The target is an ABM domain-containing protein. Its binding site is a surface where helices, strands and loops meet, with aromatic and aliphatic side chains alongside several lysines and arginines.

Target sequence: MIAVIFEVVPYLGERHHYLDLAGKLRAELETIDGFISIERFESLSSRGKILSLSFWRDEAAVKEWRNREAHRAAQKAGRGTVFADYRLRIAHVVRDYGMNERDEAPADSLMVHDGPRTVKPSDD

The starting binder is a three-helix miniprotein of 79 residues: QSLEEQLFGVIFALGTADDATAEEYRTMYRALQNIYNGYRAFYDEAVRAGDTERARELAGALRMVQRLMDEAEEQARRQ

Structure prediction before any mutation:
Amino acid sequence: MIAVIFEVVPYLGERHHYLDLAGKLRAELETIDGFISIERFESLSSRGKILSLSFWRDEAAVKEWRNREAHRAAQKAGRGTVFADYRLRIAHVVRDYGMNERDEAPADSLMVHDGPRTVKPSDD
Amino acid sequence: QSLEEQLFGVIFALGTADDATAEEYRTMYRALQNIYNGYRAFYDEAVRAGDTERARELAGALRMVQRLMDEAEEQARRQ
């Protein structure tokens, strides 16, 4: 799984909303095989700084999005604001787990074995 | 799609283009030219309106896009 981590510093704090994800863009991303999610966050400590965080199954999915963006012609926009600074990180996700999704939890958190399992892992 | 979203997309495309062809880089360059022209129109409008703060911000945008165009062109040549 690949994380695309895009930090953006817009000019002036009142411009932070210009990075809101448009519904049309989200719909286009969802047609890419291997797209998982995208969300944008505003920094609590760095006024106006925005994080765009997306997750992709593999590098092929990221490449497909790259190819689509490379083929987009620029469209006339209603707003002409710009980033004052940006930073992009592309990362391989080493572990992906949550409160309830434990399959990839760190090995030191697996010291307690589950009891005997009576449910078969699969049937049909 | 806003110019900011279009610029974000091309920055992403360049940042993930480890195996891009010369034609893919030229496509990115053309996208950046369109973005440049869009920001240039807003810059000219801000100057006409006497909005010096907005004109300064858009001049920064134009410089950033020019650097990305130069990068895309250089990468196309290396292929």
């Amino acid at each position: 799984m690949i994380a695309v981590i895009f930090e953006v510093v817009p000019y002036l704090g009142e411009r932070h909303h210009y990075l809101d994800l448009a519904g049309k863009l989200r719909a286009e991303l969802e047609t890419i095989d291997g797209f998982i999610s995208i969300e944008r966050f505003e920094s609590l400590s760095s006024r106006g700084k925005i994080l765009s965080l997306s997750f992709w199954r593999d590098e092929a999915a990221v490449k497909e999005w790259r190819n689509r963006e490379a083929h987009r012609a620029a469209q006339k926009a209603g707003r002409g604001t710009v980033f004052a600074d940006y930073r992009l990180r592309i990362a391989h996700v080493v572990r992906d787990y949550g409160m309830n999704e434990r399959d990839e939890a760190p090995a030191d958190s697996l010291m307690v074995h589950d009891g005997p399992r009576t449910v078969k892992p699969s049937d049909d | 799609q806003s110019l900011e979203e279009q610029l974000f997309g091309v920055i992403f495309a360049l940042g993930t283009a480890d195996d891009a062809t010369a034609e893919e880089y030229r496509t990115m360059y053309r996208a950046l030219q369109n973005i440049y022209n869009g920001y240039r129109a807003f810059y000219d409008e801000a100057v006409r309106a006497g909005d010096t703060e907005r004109a300064r911000e858009l001049a920064g945008a134009l410089r950033m896009v020019q650097r990305l165009m130069d990068e895309a062109e250089e990468q196309a040549r290396r292929q």

At the start, the binder's first helix lies against target F6, Y18, F83 and Y86. Binder D19 and E24 form salt bridges with target R66, and the second and third helices reach the target loop around G80 to V82. Each candidate is made from the best design so far, called the reference. All structures and outcomes here express how a predictive model sees the interface, and none comes from an experiment.

What does A17Q do in the loop after the binder's first helix? The candidate ranks lower, and the starting design remains the reference. A17 only grazes target R66, and with glutamine the binder cannot be placed reliably. The loop may have little room for a longer side chain, though there are no new contacts to confirm this.

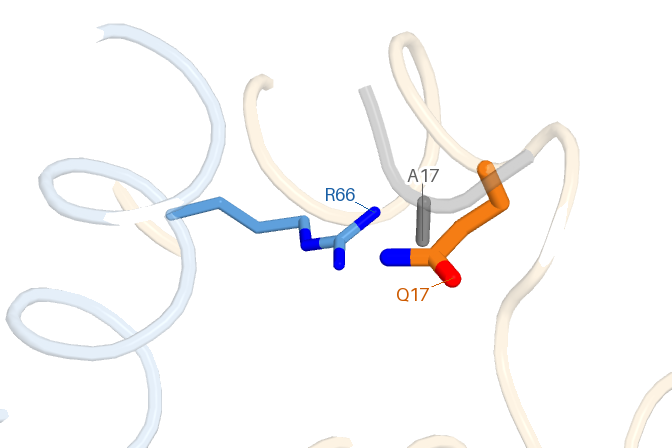
A17Q is shown near target R66, with the old side chain in gray, the new one in orange and target residues in blue. Only one of the repeated predictions is pictured each time, with dashes for its possible hydrogen bonds; the text counts only contacts that most of the models share.

How does F8V+Y39Q fare, replacing an aromatic residue in each of the first two helices? It ranks higher and becomes the reference. Binder F8 rests against target F6 and F83, while V8 keeps both and adds Y18. Binder Q39 still lies against target T81 and V82, but lacks the tyrosine's contact with G80 and its hydrogen bond to the T81 backbone. Among other shifts, binder Q6 gains a hydrogen bond to the backbone of target G78, and binder E4 loses one to T81. Smaller side chains may let the helices settle more comfortably, but neither mutation can be credited alone.

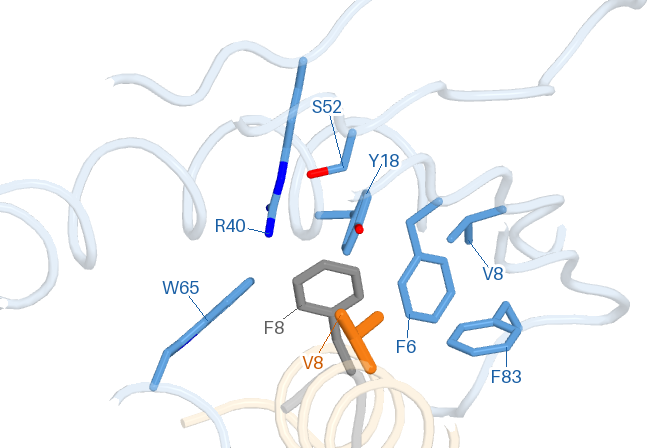
F8V is shown among target residues including F6, Y18, W65 and F83.

What follows from I11M, in the middle of the first helix? The result is a large predicted loss, and the mutation is dropped. Binder I11 sits against target F6, F83 and Y86, whereas the methionine version has no dependable bound arrangement. Both side chains are hydrophobic, so this aromatic cluster probably selects for shape, favoring branched isoleucine over a longer, flexible chain.

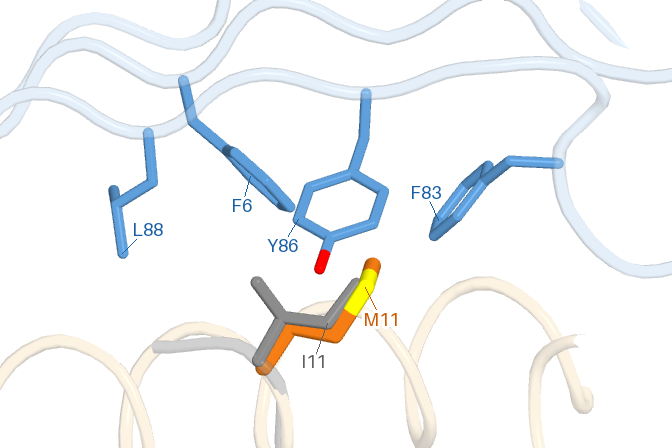
I11M is shown with target F6, F83, Y86 and L88.

What does R54A do in the third helix? The candidate comes out about level, so the reference stands. Binder R54 only brushes target T81, and alanine makes no lasting contact. A few interactions disappear elsewhere, including that of binder Q39 with target T81, at no evident cost. The arginine appears to contribute little.

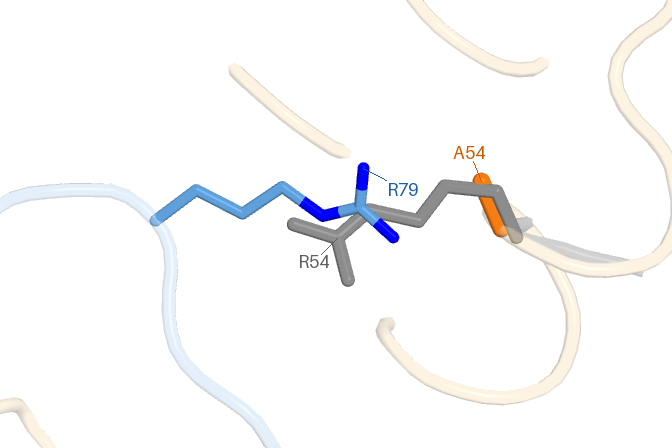
R54A is shown near target R79, with the old binder superimposed on the new pose.

What happens with L68Y, farther along the third helix? It scores far below the reference and is discarded. Binder L68 lies at the fringe of target Y86, and with tyrosine the complex is no longer modelled with confidence. Since the leucine offers the target so little, a plausible cause is that the bulky, polar-tipped ring crowds the interface or disturbs the binder's own core.

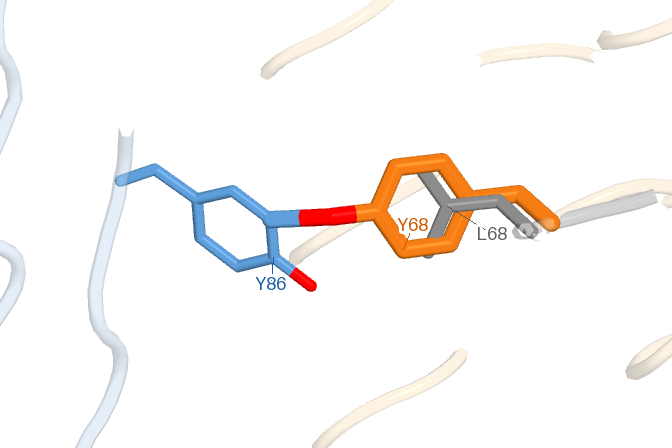
L68Y is shown beside target Y86.

How does the second helix respond to I35Y+F42L? The pair is computed to be strongly unfavorable and is set aside. In the reference, binder I35 has marginal contact with target V82 and binder F42 lies on G80. The candidate's placement is too uncertain to read contacts from. Tyrosine may be too large, or leucine may cover the glycine less well than a flat ring does, and the two effects cannot be separated.

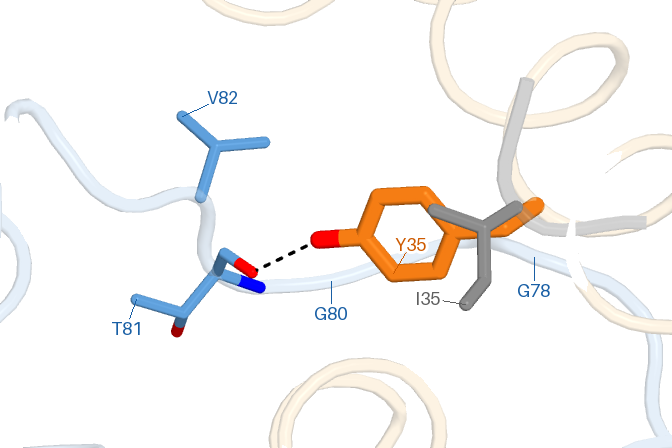
I35Y is shown with target G78, G80, T81 and V82.

What is the effect of L68M in the third helix? It is predicted to impair binding, so leucine stays. Methionine skims target Y86 just as leucine does, and the contacts do not explain the loss. Taken with the larger penalty for tyrosine, it suggests that leucine's shape suits the local packing.

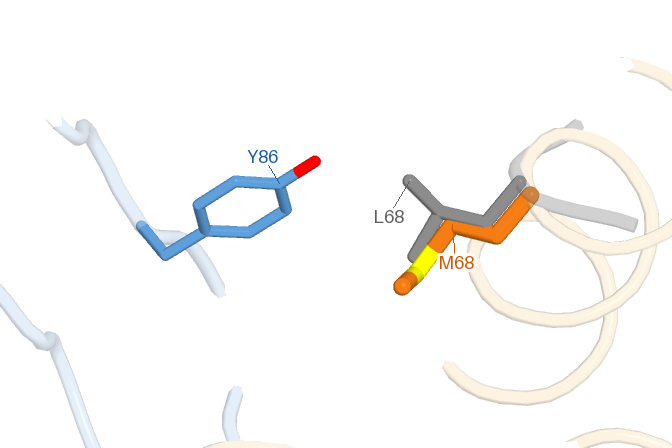
L68M is shown next to target Y86.

Where does E24N+F42L, both in the second helix, place the design? It ranks far lower, and neither mutation is kept. Binder E24 forms a salt bridge with target R66 and binder F42 covers G80, but no trustworthy pose emerges once both are replaced. Neutral asparagine cannot preserve the charge pair. F42L is also suspect, having appeared in two large losses, although neither candidate isolates it.

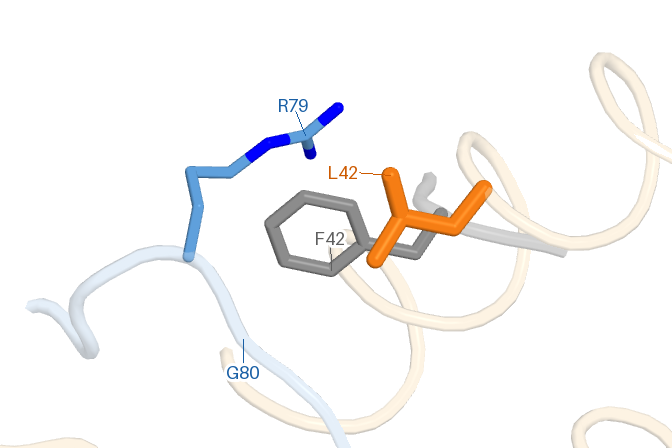
F42L is shown with target R79 and G80.

What comes of D19E, which lengthens an acidic side chain in the loop between the first two helices? It is a predicted loss, and the reference is unchanged. Binder D19 forms salt bridges with target K63 and R66, while glutamate holds no consistent contact. Binder E4 also parts from target V82, and binder A31 from A74. The charge is the same, so the likely cost is a geometry that leaves this position disengaged.

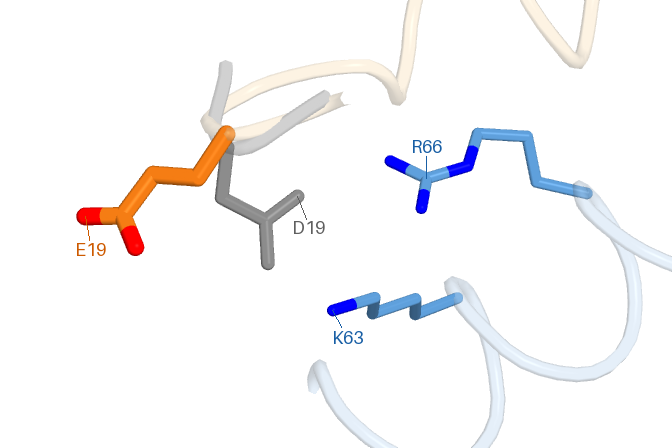
D19E is shown with target K63 and R66.

How does I11W fare in the first helix? It is predicted to impair binding severely, and isoleucine is retained. The contacts of binder I11 with target F6, F83 and Y86 give way to a complex with no reliable arrangement. Aromatic neighbors do not guarantee room for another ring, and tryptophan is probably too bulky for a space that isoleucine fits closely.

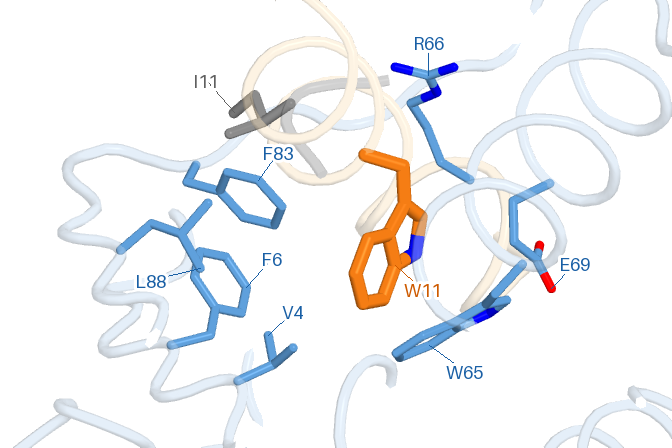
I11W is shown among target residues including F6, W65, F83 and L88.

How does D19W+A31V compare, with one mutation in the loop after the first helix and one in the second helix? It scores about the same as the reference and is not carried forward. Tryptophan trades the aspartate's salt bridges for packing against target E59, V62 and K63. Valine touches target A73 and A74, as alanine does. Elsewhere, binder Q1 and Q6 gain hydrogen bonds to the target backbone while some packing is lost, including that of binder V8 on target Y18. The broad ring may compensate for the missing charge pairs, though its effect is entangled with that of A31V.

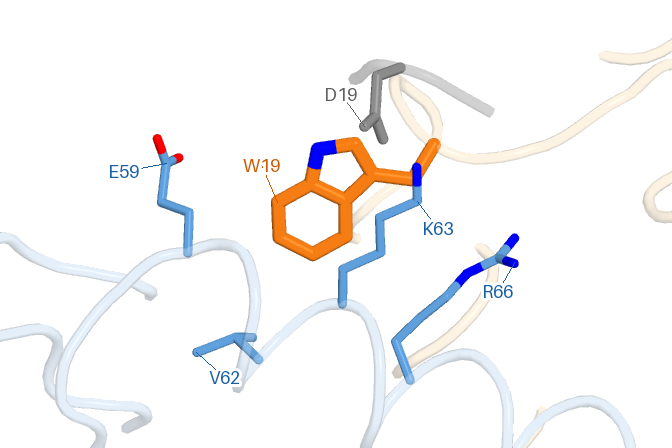
D19W is shown with target E59, V62, K63 and R66.

What does L3Y do near the beginning of the first helix? It is a predicted gain and becomes the reference. Like leucine, tyrosine lies along target A77, G78 and R79 and shares a backbone hydrogen bond with R79. Binder Q1 and N34 gain hydrogen bonds to the backbones of target R79 and K76, respectively, while binder Q6 loses its hold on A77 and G78. A flat ring may cover this loop better, although its unchanged partners leave the cause open.

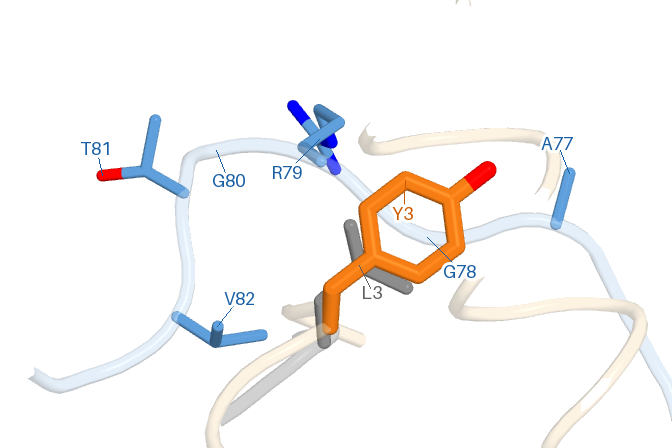
L3Y is shown with the target loop from A77 to V82.

What happens with E5P, also early in the first helix? The candidate scores below the reference, so glutamate stays. Both residues touch target L21, but with proline, binder Q1 and Y3 lose their backbone hydrogen bonds to target R79. Binder R54 also comes close to the like charge of R79. Proline lacks a backbone NH and may distort the start of the helix, a cost that new packing by binder F42 and A61 apparently does not offset.

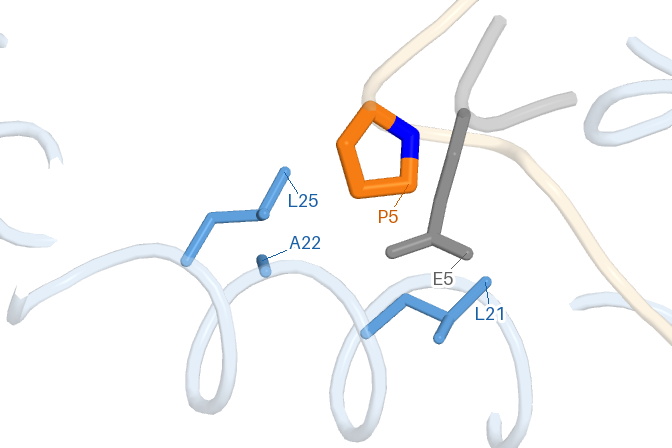
E5P is shown with target L21, A22 and L25.

Where does E4L, one position earlier, leave the design? It is computed to be favorable, and this candidate becomes the reference. Leucine rests on target Y18 and F83, as glutamate does. A nonpolar side chain probably suits these rings better than a carboxylate, which is costly to shield from water. Among other changes, binder Q1 exchanges its hydrogen bond to target R79 for bonds to the R72 and Q75 backbones.

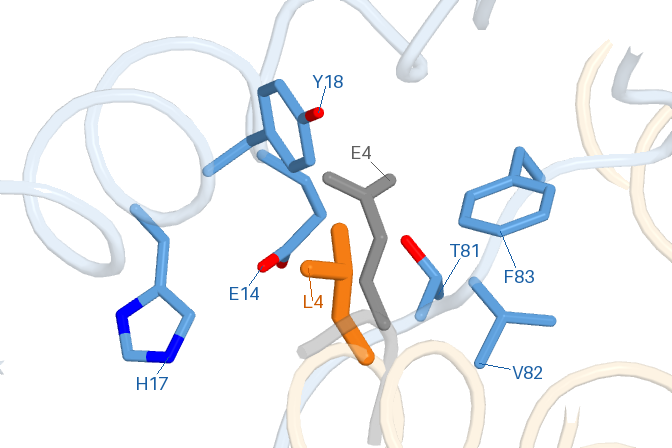
E4L is shown among target residues including H17, Y18, V82 and F83.

What follows from L7Y+G15R, both in the first helix? The pair ranks far lower and is dropped. Binder L7 sits against target V82 and F83, and binder G15 just reaches L88 and I90. With both enlarged, the binder's position cannot be predicted reliably. Either mutation could force a bulky, more polar group against a hydrophobic surface, but their contributions cannot be told apart.

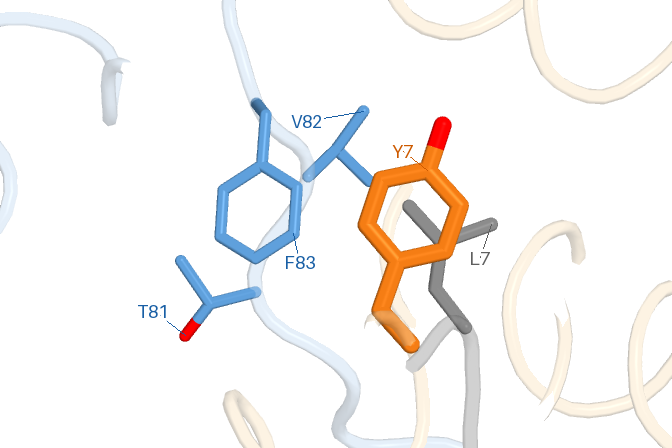
L7Y is shown with target T81, V82 and F83.

How does I11V+M64F fare, spanning the first and third helices? It is a large predicted loss, and the reference stands. Binder I11 touches target F83 and Y86, whereas valine touches F6 and Y86. At binder position 64, phenylalanine keeps target F83 but exchanges A84 for Y86. Binder Q1 also shifts from target R72 and Q75 back to R79. Valine may underfill the space or phenylalanine may crowd it, and neither can be blamed alone.

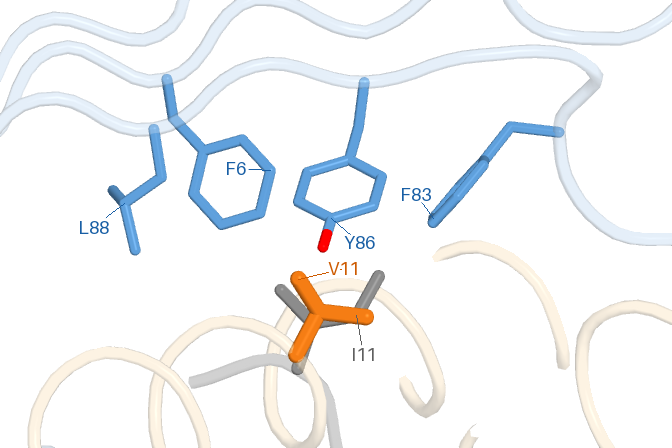
I11V is shown with target F6, F83, Y86 and L88.

What does I11M do now that the first helix carries Y3 and L4? It again scores far below the reference and is not kept. Isoleucine contacts target F83 and Y86, while methionine leaves the binder's placement uncertain. The apparent preference for isoleucine's shape persists in this background.

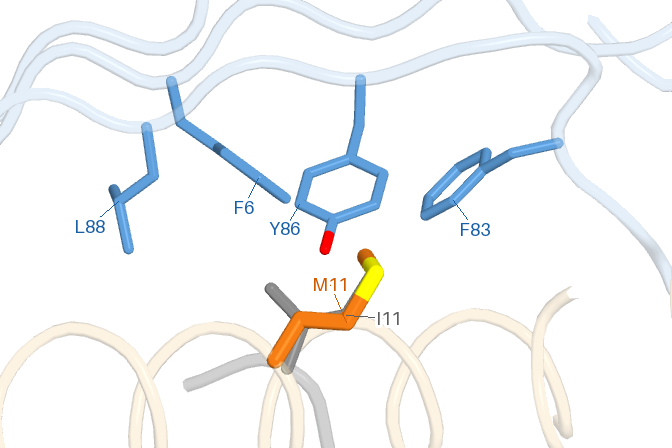
I11M is shown with target F6, F83, Y86 and L88.

The best design is the reference carrying L3Y+E4L+F8V+Y39Q. It ranks far higher than the start, and its interface is predicted with confidence.

Final sequence: QSYLEQLVGVIFALGTADDATAEEYRTMYRALQNIYNGQRAFYDEAVRAGDTERARELAGALRMVQRLMDEAEEQARRQ

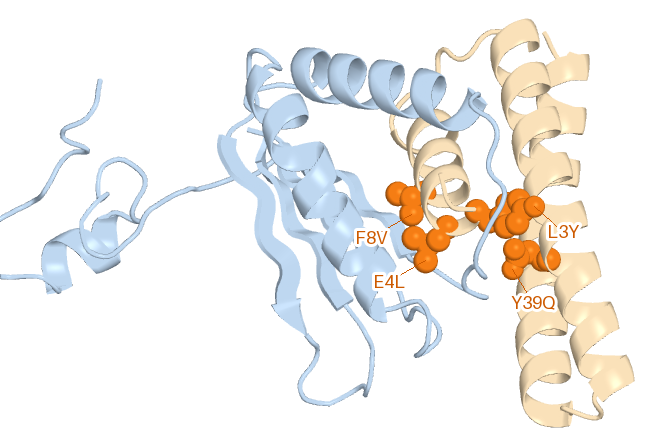
The final complex is shown with the target in pale blue, the binder in pale orange and the side chains that differ from the start as orange spheres.

The predictions favor a first helix with a closely fitted hydrophobic face. Binder L4, L7, V8 and I11 supply aliphatic side chains around target F83, while binder F12 meets target F6, W65 and L88. Position 11 appears especially selective for isoleucine. Along the target loop, the favored design has tyrosine at position 3 over A77 to R79, phenylalanine at 42 over G80 and T81, and glutamine at 39 hydrogen bonding to the backbone, though Q39 is supported only together with V8. Acidic binder D19 and E24 pair with target K63 and R66, respectively, although tryptophan at 19 is tolerated alongside A31V.

The predictions argue against methionine or tryptophan at binder position 11, proline at 5, glutamine at 17, glutamate at 19, and tyrosine or methionine at 68. Added bulk at 7, 15, 35 or 64, valine at 11, and loss of E24 or F42 also call for caution, though that evidence comes only from paired mutations.